Researcher: The target is an HTH lysR-type domain-containing protein from Gemmatimonadota: MSQLQPRHKLWLTWKGRFLMGPRYLRFLEAVDETGTIRAAGQEVGWSYRTCLNRLREMERVLGEKVLATKRGGVSRGGARLTPAARRLVKLFTSWRSAAIRASDAAFRKLVRR

The starting nanobody, numbered sequentially along its chain, is: QVQLVESGGGLVQAGDSLRLSCAASGLTLSRYIMGWFRQAPGREREFVASIRWSTGKTYGTDSVKGRFAISRDNAKNTMYLQMNSLKPEDTAVYYCAAKGTSPEEGFYAYWGQGTQVTVSS

This is the structural model for those sequences.
Amino acid sequence: MSQLQPRHKLWLTWKGRFLMGPRYLRFLEAVDETGTIRAAGQEVGWSYRTCLNRLREMERVLGEKVLATKRGGVSRGGARLTPAARRLVKLFTSWRSAAIRASDAAFRKLVRR
Amino acid sequence: QVQLVESGGGLVQAGDSLRLSCAASGLTLSRYIMGWFRQAPGREREFVASIRWSTGKTYGTDSVKGRFAISRDNAKNTMYLQMNSLKPEDTAVYYCAAKGTSPEEGFYAYWGQGTQVTVSS
Repeated sequence: MSQLQPRHKLWLTWKGRFLMGPRYLRFLEAVDETGTIRAAGQEVGWSYRTCLNRLREMERVLGEKVLATKRGGVSRGGARLTPAARRLVKLFTSWRSAAIRASDAAFRKLVRR
Repeated sequence: QVQLVESGGGLVQAGDSLRLSCAASGLTLSRYIMGWFRQAPGREREFVASIRWSTGKTYGTDSVKGRFAISRDNAKNTMYLQMNSLKPEDTAVYYCAAKGTSPEEGFYAYWGQGTQVTVSS
């Protein structure tokens, strides 16, 4: 009983549609660190095709690009985050931290009763 | 002038180890992510591993995890790739590369000339 610990599942929607969750966050961070879609996909267990499908869906929901990609380069999947994606990564990260702190505080109050 | 110079390649047998080096000049490496890529004949260049210079955070592809280790020596401005348990599938030209960490510098902009690694069975 005193060992109960809350867990959290958090995601963002845009105009009522799923936009991104924690695995999407890790994917975008991995693109920022590796510069490639394929390597970032491996970090989160997504095939390259899955990466492309999920990026396409994110961009459709959001209405703007999430990644900028290099055309005509020698490296497949050369990519960087767009400014919109960087704002989403920062927002999600900050929001998750604050939400978890508030949730943990509320849980502690409830279990003391 | 930016220079990235790879060394340490060669011909080895399956199961052997090699250590590649990438000496960097003309960059303030604390502002960069350094990476290793490889290209086998007839194939596209592929990501192998990266290290964020300022933090030492590393990333590596699944095909090399547990076998290859990327590291850095800040004093020598040199990145390393320790390659253990080499397989014939690791045969490729290995390139070192650098990308900036600012929002505008998200692509690998600087590339070395490459060093050949050949692994015979």

Modeller: Every structure and outcome here is a computed prediction, with no experimental measurement behind it.

Researcher: Does p.Tyr108Trp, in the binder's CDR3, strengthen or weaken the complex with the target?

Modeller: It is predicted to strengthen it. Tyr108 hydrogen-bonds to the backbone of target Thr34. Tryptophan keeps that bond and also rests against Thr34, so its broader ring probably adds buried surface while still offering a hydrogen-bond donor. This variant becomes the parent, on which further swaps are made.

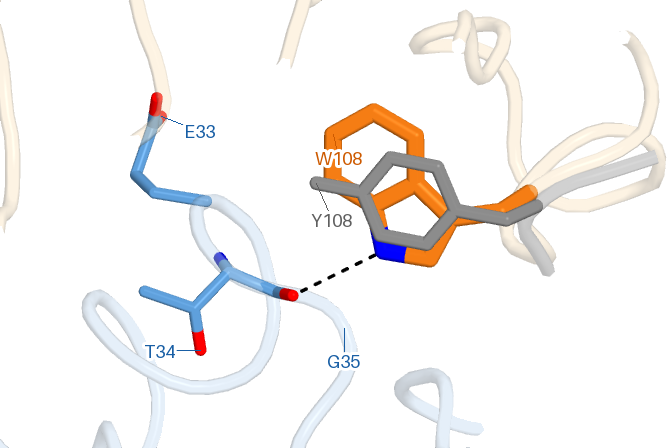
The p.Tyr108Trp swap, with the old side chain gray, the new one orange and target Glu33, Thr34 and Gly35 blue. Only one of the repeated predictions is pictured each time, with dashes for its possible hydrogen bonds; some don't hold up in repeat predictions, and the text doesn't count them.

Researcher: Say we put p.Pro103Trp + p.Gly106Tyr into CDR3. Gain, loss, or no real change in binding?

Modeller: A large predicted loss. In the parent, Pro103 makes a backbone hydrogen bond to target Arg80 and lies against Arg86, while Gly106 grazes target Ala79 and Arg80. The variant cannot be placed reliably on the target. Two bulky rings may crowd this loop, though the round does not separate their effects.

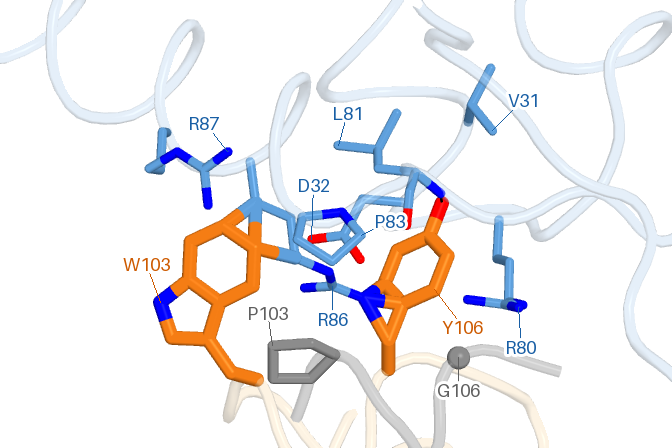
The p.Pro103Trp + p.Gly106Tyr swaps, with target Asp32, Arg80, Leu81, Pro83 and Arg86.

Researcher: Is the binder improved by p.Ile33Phe, in CDR1?

Modeller: It appears not; predicted binding worsens sharply. Binder Ile33 sits against Glu33 on a target helix, and with phenylalanine no dependable arrangement of the complex emerges. The longer, rigid ring may not fit where the branched chain does.

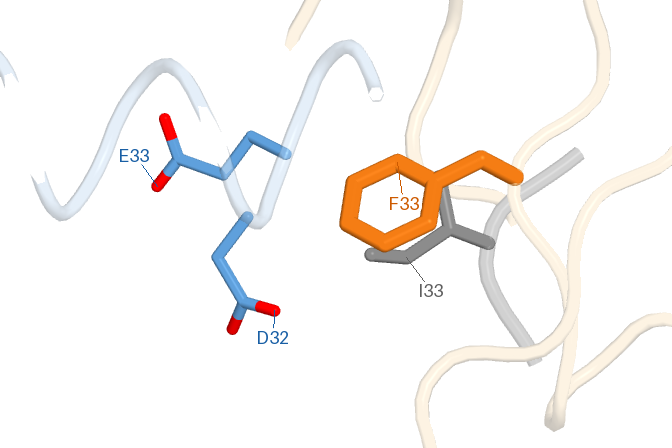
The p.Ile33Phe swap beside target Asp32 and Glu33.

Researcher: Can the p.Tyr59Thr + p.Thr101Ile variant out-bind the parent?

Modeller: No, it is predicted to fall far short. Tyr59, in CDR2, covers target Ala30, Glu33, Thr34 and Glu43, whereas Thr101, in CDR3, only brushes target Arg86. Threonine at 59 offers less nonpolar surface, but the variant's placement is uncertain and either swap could be responsible.

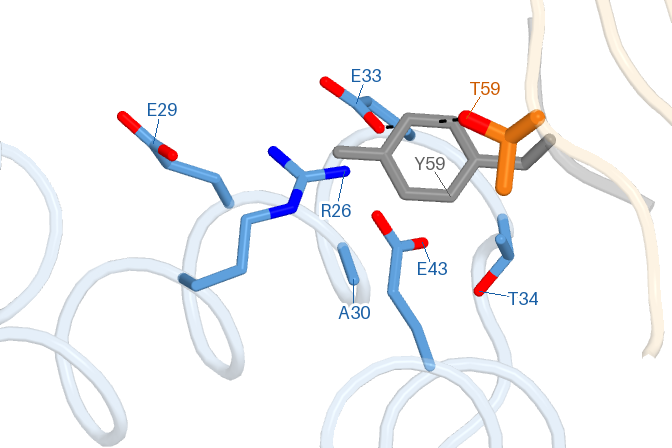
The p.Tyr59Thr swap among target Ala30, Glu33, Thr34 and Glu43.

Researcher: True or false: p.Tyr59Arg + p.Ser102Thr would outperform the parent in binding the target.

Modeller: False, it is expected to underperform badly. Arginine might seem suited to target Glu33 and Glu43, which Tyr59 touches, but there is no trustworthy model of the variant to show a salt bridge. Ser102, in CDR3, has only a glancing contact with target Arg86, yet its swap cannot be cleared of blame.

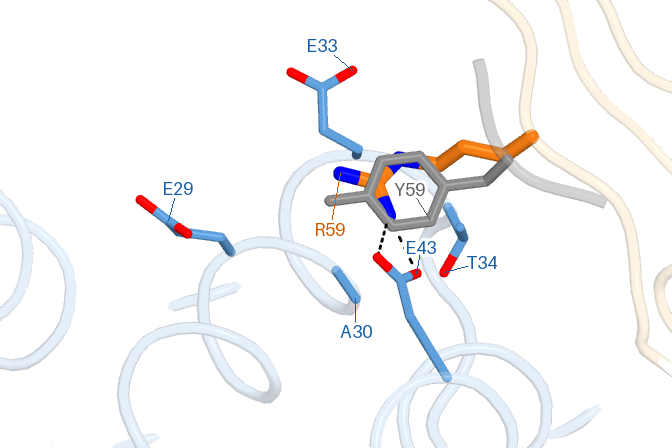
The p.Tyr59Arg swap with target Glu29, Glu33, Thr34 and Glu43.

Researcher: Is binding preserved, improved, or reduced following p.Tyr59Val + p.Phe107His?

Modeller: Greatly reduced, in the prediction. Phe107, in CDR3, nestles against target Ala68, Thr69, Lys70, Gly78, Ala79 and Arg80, mostly strand residues. The variant finds no convincing fit. Smaller, more polar histidine plausibly serves that patch poorly, although this round alone cannot distinguish that from the loss of the Tyr59 ring.

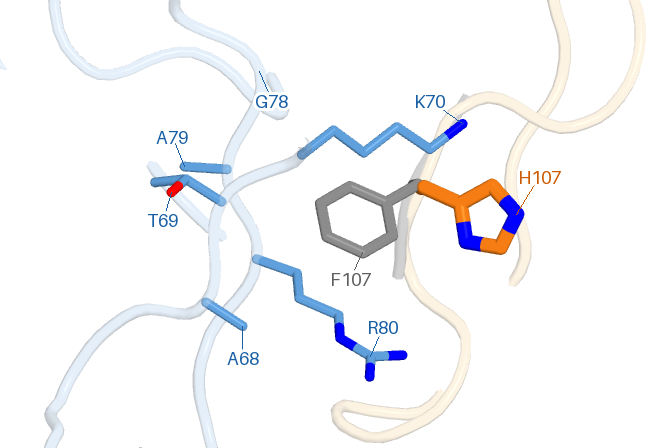
The p.Phe107His swap laid onto the parent's pose, with target Ala68, Thr69, Lys70, Gly78, Ala79 and Arg80.

Researcher: Does p.Tyr59Ile + p.Lys99Pro strengthen or weaken the complex?

Modeller: It weakens the modelled complex severely. Lys99, in CDR3, hydrogen-bonds to the backbone of target Asp32. Proline has no donor to offer and restricts the loop's shape, which could explain the result. However, the Tyr59 ring goes too, and the new contacts are too uncertain to read.

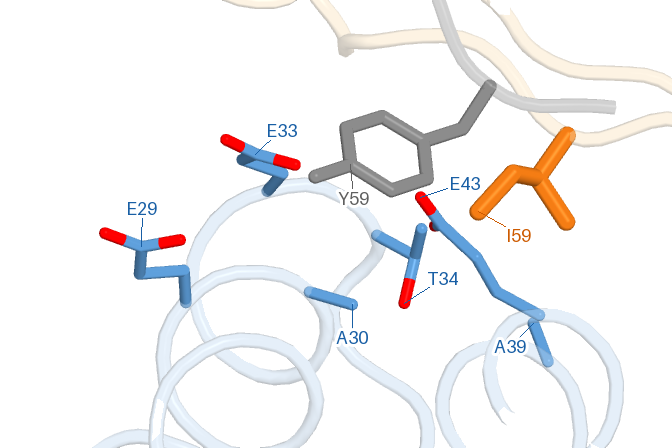
The p.Tyr59Ile swap with target Ala30, Glu33, Thr34, Ala39 and Glu43.

Researcher: Suppose we introduce p.Gly106Asn alone. Gain, loss, or no real change?

Modeller: A heavy loss in predicted binding. Gly106 hardly meets target Ala79 and Arg80, yet asparagine leaves the binder without a well-defined position. The loop may need the small size of glycine, or the backbone angles it allows.

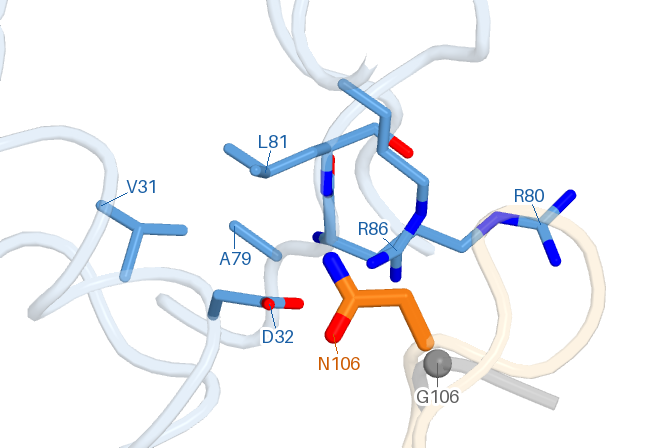
The p.Gly106Asn swap laid onto the parent's pose, with target Ala79, Arg80, Leu81 and Arg86.

Researcher: Is the binder improved by p.Trp108Thr?

Modeller: It appears not; computed binding is far worse. Trp108 both leans on target Thr34 and bonds to its backbone, while the threonine variant has no reliable bound structure. Threonine can donate a hydrogen bond, but it is probably too short to stand in for the ring.

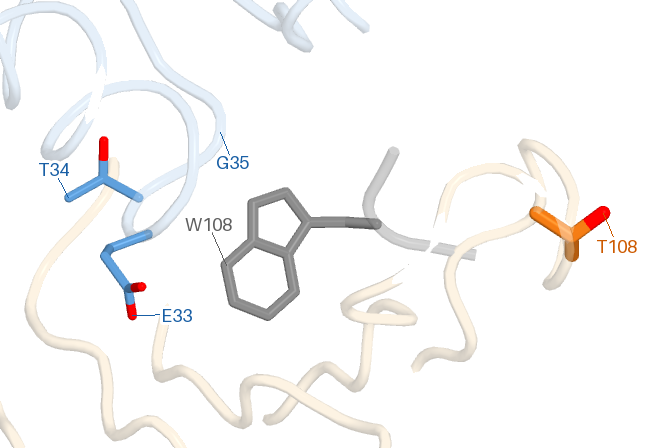
The p.Trp108Thr swap laid onto the parent's pose, with target Glu33, Thr34 and Gly35.

Researcher: Can p.Tyr59Val + p.Ser102Gly out-bind the parent?

Modeller: Yes, it is predicted to, and it becomes the new parent. Val59 keeps the contacts with target Glu33, Thr34 and Glu43 but gives up Ala30. Gly102, like serine, just skims target Arg86.

Contacts also shift elsewhere. Binder Lys57 gains a salt bridge to target Glu33, though it comes near the target's like-charged Arg26, and binder Glu105 gains a backbone hydrogen bond to target Arg86. Binder Ile33 and Arg52 let go of Glu33, and Pro103 eases off Arg86. Neither swap can take sole credit. Since valine is acceptable here, p.Phe107His looks the likelier culprit in their earlier pairing.

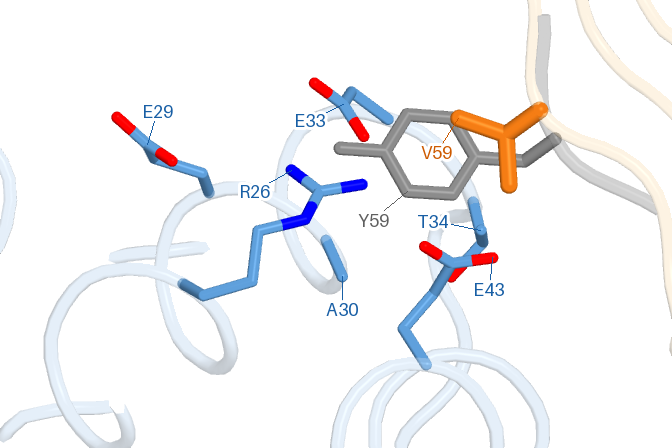
The p.Tyr59Val swap with target Arg26, Ala30, Glu33, Thr34 and Glu43.

Researcher: True or false: p.Gly106Ser would outperform this new parent.

Modeller: False, it is predicted to bind far worse. Gly106 now lies in light contact with target Gly35, Ala79, Arg80 and Arg86, and serine yields no credible placement. That even so small a side chain fails supports the inference that this spot needs glycine.

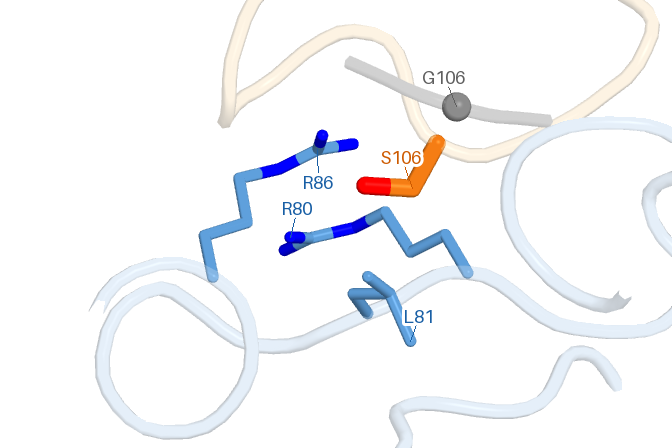
The p.Gly106Ser swap laid onto the parent's pose, with target Arg80, Leu81 and Arg86.

Researcher: Is binding preserved, improved, or reduced following p.Glu105Gln, in CDR3?

Modeller: Roughly preserved, by prediction, so the parent stays. Glutamine retains the backbone hydrogen bond to target Arg86, suggesting that the negative charge is dispensable. The parent's contact between Trp108 and target Gly77 disappears at no evident cost.

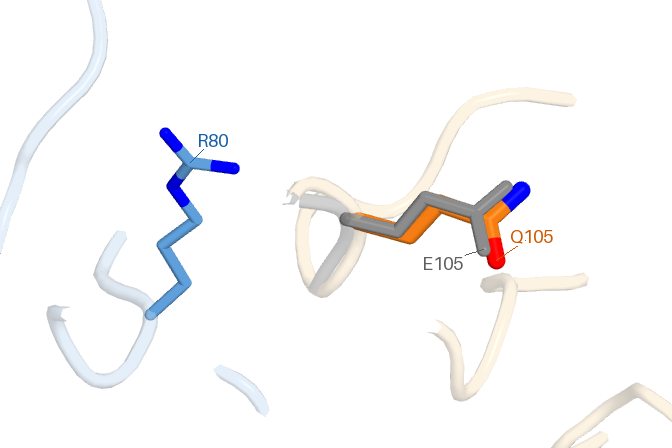
The p.Glu105Gln swap with target Arg80.

Researcher: Does p.Lys57Asp, in CDR2, strengthen or weaken the complex?

Modeller: It weakens the predicted complex drastically. Lys57 lies along target Glu33 and forms a salt bridge with it, despite the positive charge of target Arg26 nearby. With aspartate, the binder's position becomes unclear. An acid might suit Arg26, but trading attraction to Glu33 for repulsion probably costs much more.

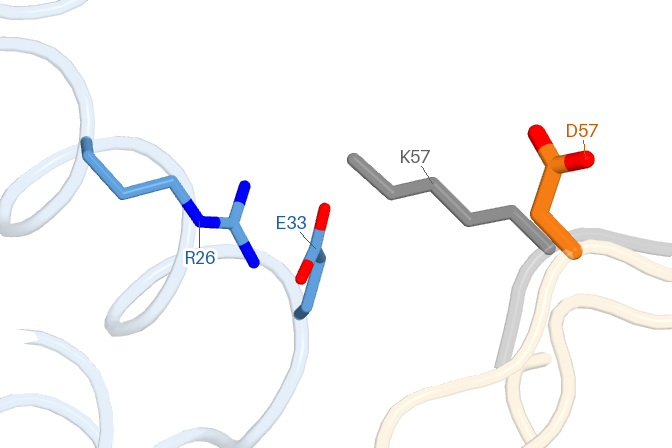
The p.Lys57Asp swap with target Arg26 and Glu33.

Researcher: Say we engineer p.Phe107Trp into the binder. Gain, loss, or no real change in binding?

Modeller: A predicted loss. Tryptophan touches the same target residues as phenylalanine, Ala68 to Lys70 and Gly78 to Arg80. Elsewhere, binder Glu105 loses its bond to target Arg86, and binder Trp108 leaves target Gly77. Accommodating the larger ring may displace the neighbouring parts of CDR3.

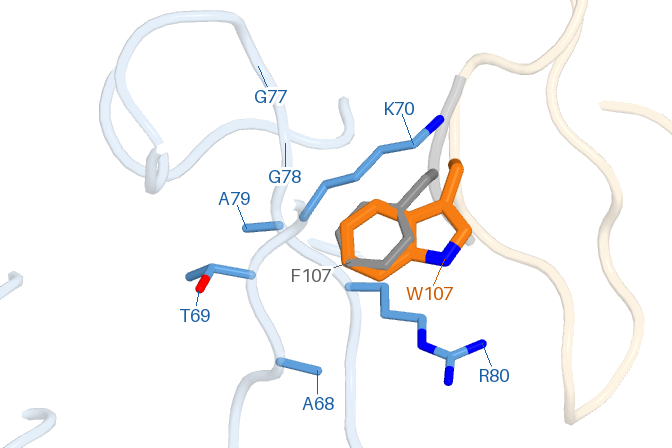
The p.Phe107Trp swap with target Ala68, Thr69, Lys70, Gly78, Ala79 and Arg80.

Researcher: Is the binder improved by p.Gly102Leu + p.Pro103Ala?

Modeller: It appears not; modelled binding worsens. Gly102 brushes target Arg86, whereas leucine makes no lasting contact. Ala103 keeps proline's faint contacts with target Arg80, Leu81 and Arg86 but misses Pro83. Binder Glu105 again loses its bond to target Arg86, and Trp108 parts from target Gly77. Glycine and proline may matter here mainly by shaping the loop, though their separate contributions are unknown.

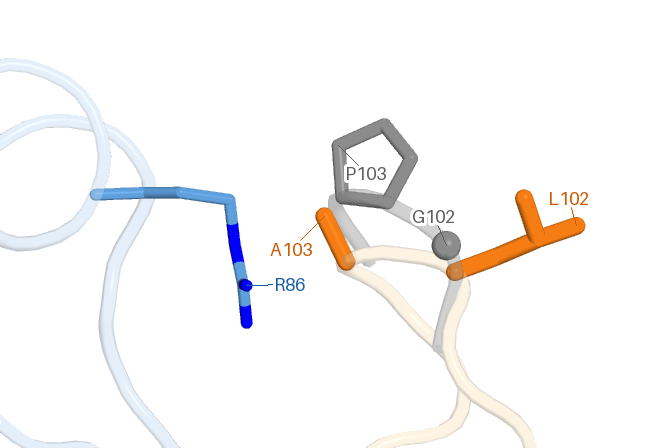
The p.Gly102Leu + p.Pro103Ala swaps with target Arg86.

Researcher: Can p.Pro103Gln + p.Glu105Gln out-bind the parent?

Modeller: No, it is expected to fall short. Gln103 gives up the light contacts of proline and finds no steady partner. Gln105 rests on target Arg86 and hydrogen-bonds to it and to target Asp32, in place of the earlier backbone bond, while binder Trp108 loses target Gly77. Because p.Glu105Gln alone is about neutral, removing the proline is the likelier cause, and the new bonds apparently do not make up for it.

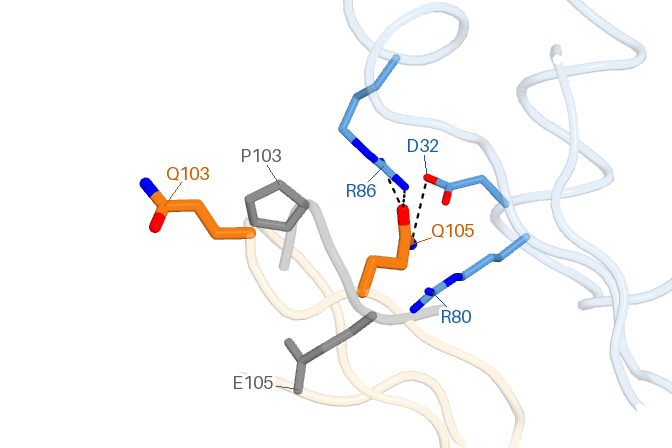
The p.Pro103Gln + p.Glu105Gln swaps with target Asp32, Arg80 and Arg86.

Researcher: True or false: p.Arg52Lys + p.Lys57Asn, both in CDR2, would outperform the parent.

Modeller: False, it is predicted to underperform. In the parent, Arg52 forms a salt bridge with target Asp32, and Lys57 forms one with target Glu33. Neither replacement keeps a stable contact, even though Lys52 is still positive. The links from binder Glu105 to target Arg86 and from binder Trp108 to target Gly77 go too. Lysine may lack arginine's reach, and asparagine is short and uncharged, but the loss cannot be divided between them.

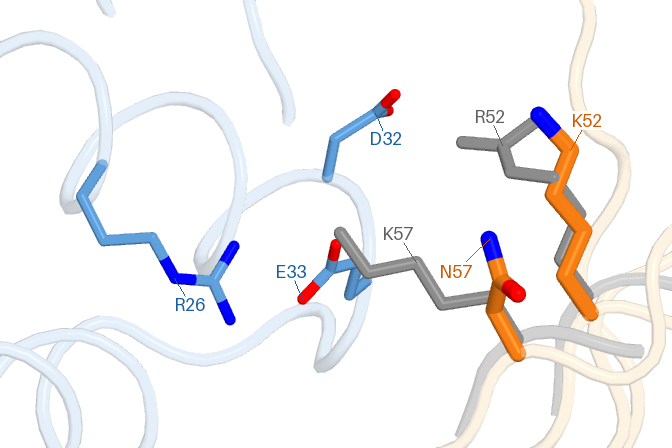
The p.Arg52Lys + p.Lys57Asn swaps with target Arg26, Asp32 and Glu33.

Researcher: Which design comes out best overall?

Modeller: The one carrying p.Tyr59Val + p.Ser102Gly + p.Tyr108Trp. It is predicted to bind far better than the start, with moderate confidence in the modelled interface. Its sequence is: QVQLVESGGGLVQAGDSLRLSCAASGLTLSRYIMGWFRQAPGREREFVASIRWSTGKTVGTDSVKGRFAISRDNAKNTMYLQMNSLKPEDTAVYYCAAKGTGPEEGFWAYWGQGTQVTVSS

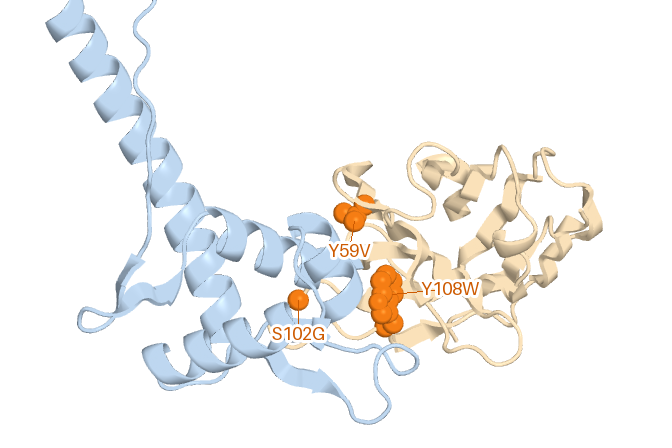
The whole final complex, with the target pale blue, the binder pale orange and p.Tyr59Val + p.Ser102Gly + p.Tyr108Trp marked by orange spheres.

Researcher: What does this target want from a binder?

Modeller: The predictions favor two aromatic anchors in CDR3: phenylalanine at 107 against the target's strands, and tryptophan at 108 on target Thr34. They also favor long, positive side chains facing the target's acidic helix residues, with binder Arg52 paired to Asp32 and binder Lys57 to Glu33, while binder Lys99 bonds to the Asp32 backbone. Valine suits binder position 59, at least alongside glycine at 102. Binder Pro103 and Gly106 seem worth keeping for loop shape, whereas 105 accepts glutamate or glutamine.

Other contacts appear in the model but are untested by swaps. Framework Phe37 rests on target Thr36, and framework Phe47 on target Thr34 and Ala39. Binder Lys65 and Glu104 form salt bridges with target Glu43 and Arg80, respectively.

The predictions argue against adding a side chain at binder position 106, an acid at 57, threonine at 108, tryptophan or probably histidine at 107, and phenylalanine at 33.